Engineer: The target is thiamine-phosphate synthase from Bacteroidota, possibly just one domain, and the site is a mostly helical surface.

Target sequence: MIEKLQFITQQNEKFTHLTAMEAALKAGVKWVQLRVKDQSADVVTDHAFKAMQLCDEYGAKLIINDYPLIAKETGAAGVHLGKDDVTVDQARKILGPDKIIGGTANTVQDIIGHERNGADYIGLGPFRFTTTKKKLSPVLGLEGYRQILKECTKRGIRVPIIAIGGIEIIDIPSLLGAGVYGIAASSLIIRNDISNTIKTINEILKVEKHYA

Starting minibinder, 67 residues: SEAERDLARWEKLDEPELVEVYLELIVAMRSARAGSPEAERAFRRGSLLRAAYRARYGRAVVEVLPQ

Folding the sequences together gives this model.
């Protein structure tokens, strides 16, 4: 089962991937994506083993970005796949039926493809402009989410949608109202007080309910 | 050094035996307390074995791990 808040790691002047992860786990995050970019697979593997150790200590689920084989090797809970990565069905062959596989989506067509291939969740974005990724798809905004999620409902698509990309705390209630299952955040969390930010987000996620 | 002793021992193992050593290191990396000397030793030995395996067989050890 996936959570309503996914913390996606990055490094900045204060934090490494692992020190940011540990701070987020201490604040109560239960779902973390290790996203180590521009490093060799061996470096990602080293980080993933250490991340698994942290996640095991705090009872959290670890998602590996890009690398199904590293998720298998380390015993991570699953993988998140971008558009340049292997397909969801290829990752499922590596990971088996019990691992969590997420896919990046920018459009309804992306969501349809991922659901057909058996994704467990969709990362739909970007909500707003962000510099977190090298190549940014057109900004969806709240209206874009409303339109896409309305079409998903019309088509009977039930895969959980996780909103991502430039989300601020003030955006969360409207995104939940549009029908997203939860959110993923990176910069929002690490550039602020990690503990207070995560606690605030989790309070919003607890009191906001989603009705089919 | 421990690295030199590990490499000497591993050199004598066939591929299935070396994979079994790696599986034991995975268990050690997962079971050790975060930040402990045991964890750091397991991580260093795991990294060394991955490098030695790739040098010897031309592929990543993860490709031959059991399901």
């Amino acid at each position: 089962m996936i959570e309503k808040l996914q913390f996606i790691t990055q490094q900045n002047e204060k934090f490494t991937h692992l020190t940011a992860m540990e701070a987020a786990l201490k604040a109560g995050v239960k779902w973390v994506q290790l996203r180590v970019k521009d490093q060799s697979a061996d470096v990602v593997t080293d980080h993933a083993f250490k991340a698994m150790q942290l996640c095991d200590e705090y009872g959290a689920k670890l998602i590996i970005n890009d690398y199904p084989l590293i998720a298998k090797e380390t015993g991570a809970a699953g993988v998140h796949l971008g558009k340049d990565d292997v397909t969801v069905d290829q990752a499922r062959k590596i990971l088996g039926p019990d691992k969590i596989i997420g896919g990046t989506a920018n459009t309804v067509q992306d969501i349809i493809g991922h659901e057909r291939n058996g994704a467990d969740y969709i990362g739909l974005g970007p909500f707003r402009f962000t510099t977190t990724k090298k190549k940014l798809s057109p900004v969806l905004g709240l209206e874009g989410y409303r339109q896409i999620l309305k079409e998903c409902t019309k088509r009977g698509i039930r895969v959980p949608i996780i909103a991502i990309g430039g989300i601020e705390i003030i955006d969360i209630p409207s995104l939940l109202g549009a029908g997203v299952y939860g959110i993923a955040a990176s910069s929002l969390i690490i550039r602020n007080d990690i503990s207070n930010t995560i606690k605030t987000i989790n309070e919003i996620l607890k009191v906001e309910k989603h009705y089919a | 050094s421990e690295a030199e002793r590990d490499l000497a021992r591993w050199e004598k193992l066939d591929e299935p035996e070396l994979v079994e050593v790696y599986l034991e290191l995975i268990v050690a990396m997962r079971s050790a307390r975060a930040g402990s000397p045991e964890a750091e030793r397991a991580f260093r030995r795991g990294s060394l074995l991955r490098a030695a395996y790739r040098a010897r067989y031309g592929r990543a050890v993860v490709e031959v791990l059991p399901q």

Analyst: Every structure and binding effect here is computed, not measured.

Engineer: Binder G46, in helix 3, has no steady target contact. What does G46Y do?

Analyst: It is predicted to diminish binding sharply, leaving no reliable pose. There may be no room for a ring.

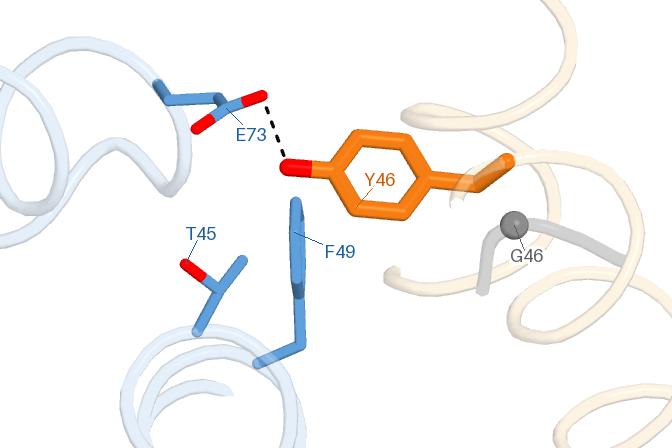
G46Y near target T45, F49 and E73, with the old residue gray, the new orange and the target's blue. Only one of the repeated predictions is pictured each time, with dashes for its possible hydrogen bonds; only those that persist from model to model count as bonds in the text.

Engineer: And M29A? This helix 2 methionine rests against target F49 and has a backbone hydrogen bond to Q53.

Analyst: That is computed to be unfavorable. The binder's placement becomes uncertain, perhaps because alanine is too short to cover target F49.

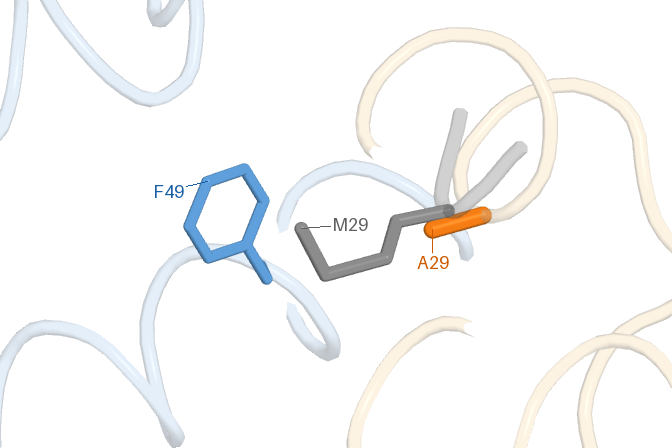
M29A beside target F49.

Engineer: What about V62Q, at a loop valine touching target L69 and E73?

Analyst: Predicted binding diminishes greatly, with no dependable docking. A polar amide probably suits target L69 less than compact, nonpolar valine does.

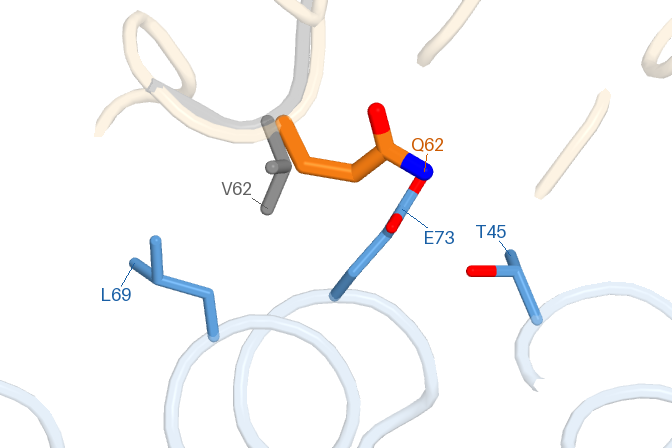
V62Q overlaid on the earlier pose, near target T45, L69 and E73.

Engineer: One mutant combines Y22K, I26N and A39H. Y22 packs and hydrogen-bonds with target E73, I26 meets target F49, and A39 grazes target Q53.

Analyst: Together they are computed to be very unfavorable, and no clear pose emerges. Lost nonpolar packing may contribute, but no change is isolated.

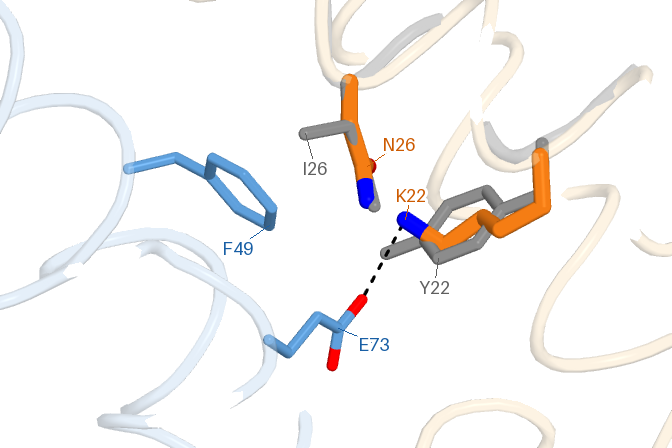
Y22K and I26N with target F49 and E73.

Engineer: How about R50H, V61S and L65K? R50 touches target T45 and salt-bridges D46, V61 lacks steady contact, and L65 lies against target E73.

Analyst: The set is predicted to diminish binding severely. The complex is poorly defined; a shorter, mostly neutral histidine may forfeit the salt bridge, though the other changes could matter.

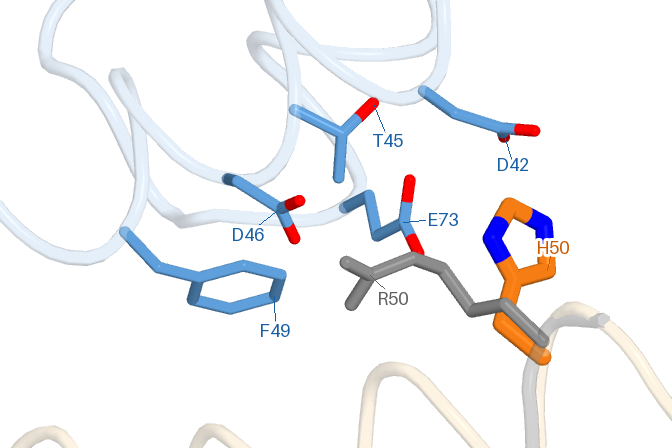
R50H overlaid on the earlier pose, near target D42, T45 and D46.

Engineer: What of A39L, where the helix 3 alanine only brushes target Q53?

Analyst: It is predicted to boost binding greatly and becomes the incumbent, the design that later changes build on. Leucine packs against target Q53, plausibly filling a gap. Binder S47 gains a hydrogen bond to target D46 and binder R50 reaches target F49, although binder M29 and A32 lose their backbone bonds to Q53.

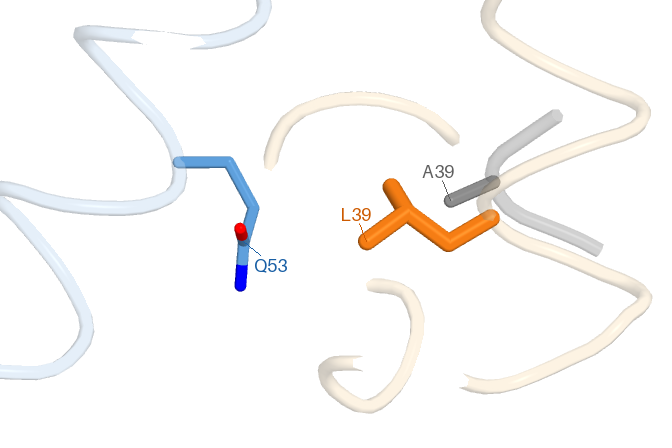
A39L beside target Q53.

Engineer: And G46Y on this incumbent, where the glycine still has no steady partner?

Analyst: It is computed to be strongly unfavorable. Again the pose is unreliable, consistent with crowding.

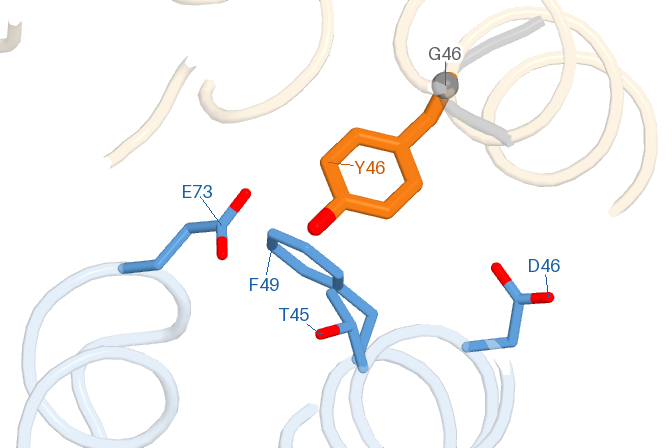
G46Y overlaid on the earlier pose, near target T45, D46, F49 and E73.

Engineer: Suppose M29A, A34V and G46Y come together. M29 touches target F49, loop residue A34 skims target Q53 and E57, and G46 has no regular contact.

Analyst: Expected binding diminishes steeply, without a settled pose. M29A and G46Y each fare poorly alone, so this says little about valine.

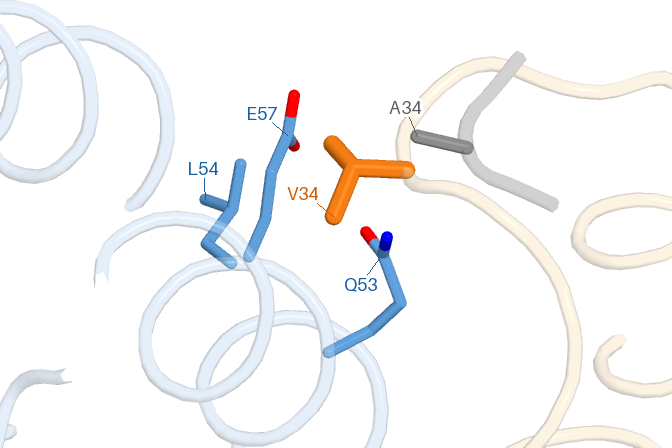
A34V overlaid on the earlier pose, near target Q53, L54 and E57.

Engineer: Binder F43, in helix 3, sits against target F49 and K50. What happens with F43W?

Analyst: The change is computed to be highly unfavorable. Tryptophan touches target K50 and Q53 but not F49, while binder R30 loses target M52 and binder R50 loses target F49. The larger ring may disturb neighboring packing.

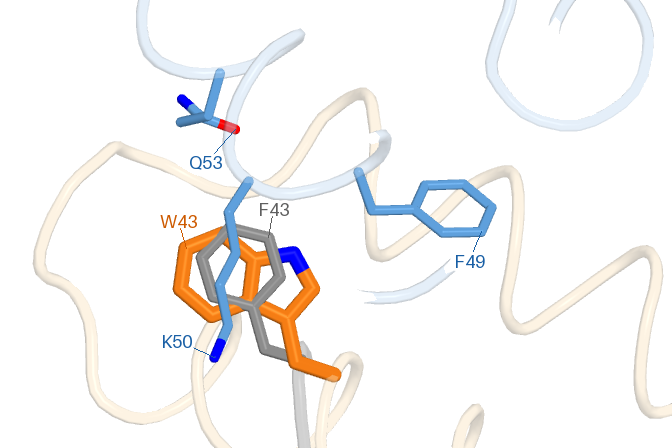
F43W with target F49, K50 and Q53.

Engineer: Take A34P, A52Y and V62S. A34 grazes target Q53 and E57, A52 has no steady contact, and V62 meets target L69 and E73.

Analyst: They are predicted to diminish binding markedly, and the docking is uncertain. Proline could distort its loop and serine could weaken packing, but their effects are inseparable here.

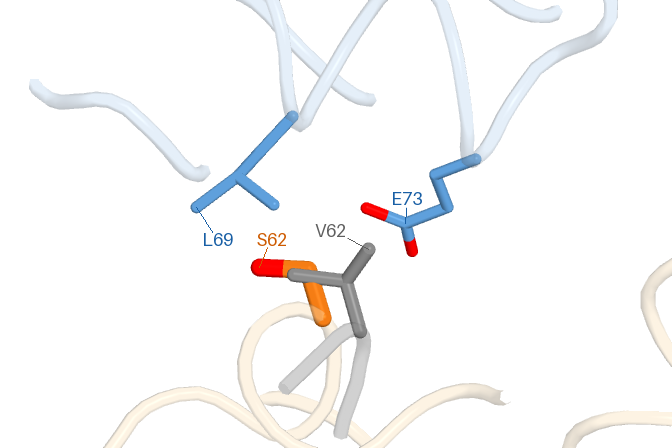
V62S beside target L69 and E73.

Engineer: Binder S47 hydrogen-bonds to target D46. How does S47R compare?

Analyst: It is computed to be unfavorable. Arginine forms a salt bridge with D46 but also approaches target K50, so repulsion between positive charges may outweigh the gain.

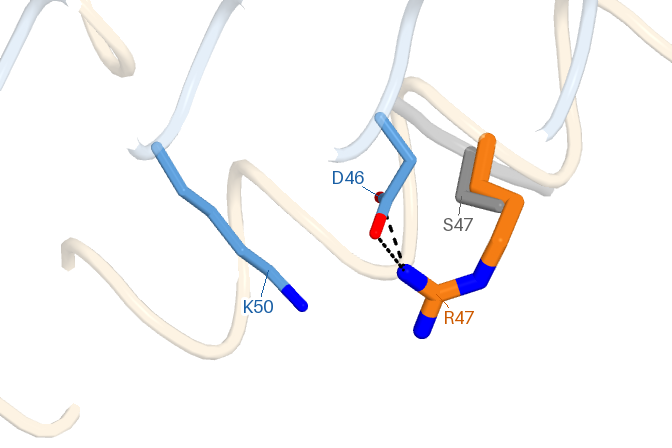
S47R with target D46 and K50.

Engineer: Next are the binder changes R5A, A34Y and L49F. R5 and L49 have no steady target contact, and A34 lightly touches target Q53 and E57.

Analyst: This mutant is predicted to boost binding, and all three changes enter the incumbent. Y34 packs against target Q53 and L54, while the other two remain off the interface. Binder M29 and R30 gain backbone bonds to Q53, and R30 gains packing with target T74 but loses its M52 contact and D56 salt bridge. Tyrosine's broad surface may help, though it is not tested alone.

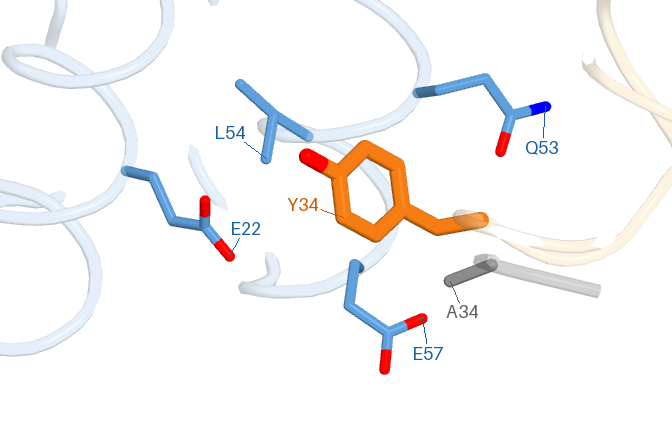
A34Y among target E22, Q53, L54 and E57.

Engineer: And F43D? That phenylalanine now contacts target F49, K50 and Q53.

Analyst: It is computed to be favorable and joins the incumbent. Aspartate stays against target K50 and adds a salt bridge, suggesting that pairing this charge is worth more than a ring. Binder R30 regains target M52 and D56 and adds a hydrogen bond to Q53. It stops packing against target T74, and binder M29 loses its backbone bond to Q53.

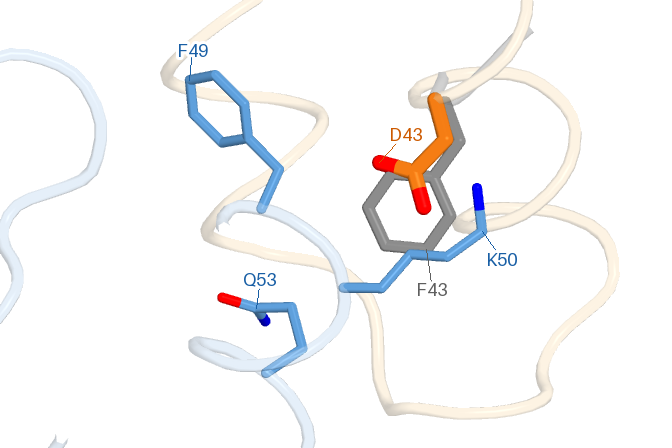
F43D with target F49, K50 and Q53.

Engineer: Binder Y34 now lies against target K50, Q53 and L54. What does Y34P do?

Analyst: Predicted binding diminishes sharply. Proline holds no steady contact, and binder R30 loses target M52 and both bonds to Q53. Binder I26 and L65 pick up target E73, and binder D43 bonds to Q53, apparently without compensating. Losing the aromatic ring and stiffening the loop may both matter.

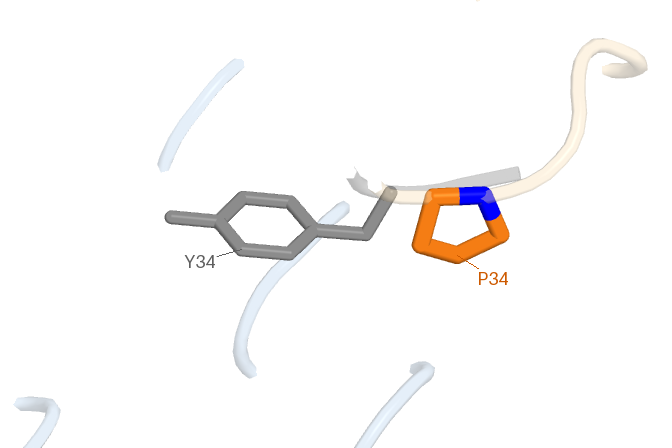
Y34P, with the old binder overlaid on the new pose and no target residue near enough to draw.

Engineer: Consider M29V, R30A and Q67R. M29 touches target F49, and Q67 hydrogen-bonds to target K72. R30 packs against target F49 and M52, salt-bridges D56, and hydrogen-bonds to Q53 and the T74 backbone.

Analyst: The combination is computed to be very unfavorable, with no trustworthy pose. Stripping away arginine's network is a plausible cause, though the others may contribute.

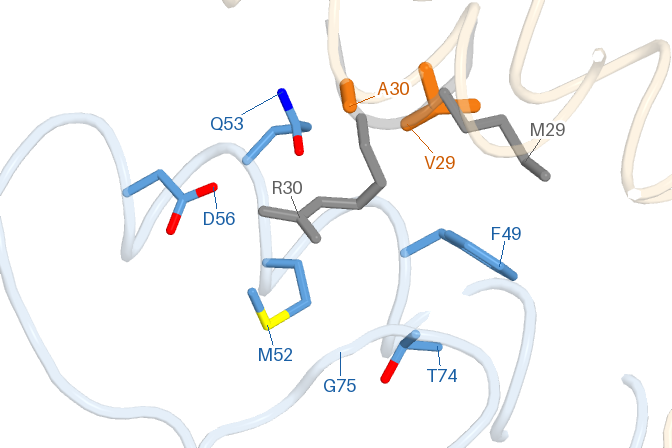
R30A and M29V overlaid on the earlier pose, near target F49, M52, Q53, D56 and T74.

Engineer: What about E11A, Y34K and D43F? E11 has no steady contact, Y34 covers target K50, Q53 and L54, and D43 packs and pairs with target K50.

Analyst: They are predicted to diminish binding. K34 salt-bridges target E22 and E57, F43 rests against target F49 and K50, and A11 stays off the interface. Binder R30 loses a hydrogen bond to Q53. The new charge pairs may not repay the lost tyrosine packing and aspartate bridge.

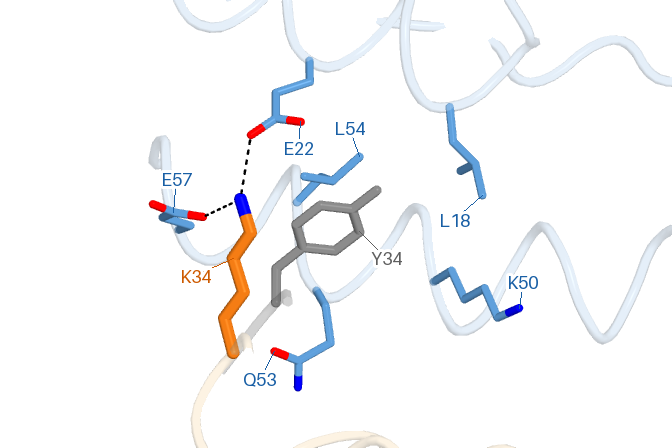
Y34K among target E22, K50, Q53, L54 and E57.

Engineer: Which design comes out best?

Analyst: The incumbent carrying R5A, A34Y, A39L, F43D and L49F. It is predicted to bind far better than the start, with a confidently modelled interface.

Final sequence: SEAEADLARWEKLDEPELVEVYLELIVAMRSARYGSPELERADRRGSLFRAAYRARYGRAVVEVLPQ

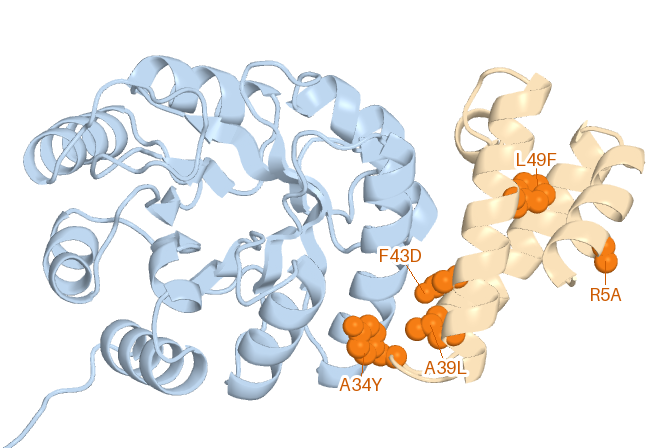
The final complex, with the target pale blue, the binder pale orange and side chains that differ from the start as orange spheres.

Engineer: So what does this target want from a binder?

Analyst: The predictions favor nonpolar packing flanked by matched charges. Binder I26 and M29 cover target F49, and binder V62 meets target L69 and E73. Around target Q53, leucine at binder position 39 gives the largest single-change gain, and tyrosine appears to suit 34.

For polar contacts, they favor aspartate at 43 facing target K50. The best design also keeps binder R30, R50 and R54 paired with target D56, D46 and D42, respectively, and hydrogen bonds from binder Y22, S47 and Q67 to target E73, D46 and K72.

On the binder, the predictions argue against bulky tyrosine at 46 or tryptophan at 43, alanine at 29, glutamine at 62, proline at 34, and arginine at 47, where its positive charge sits close to target K50.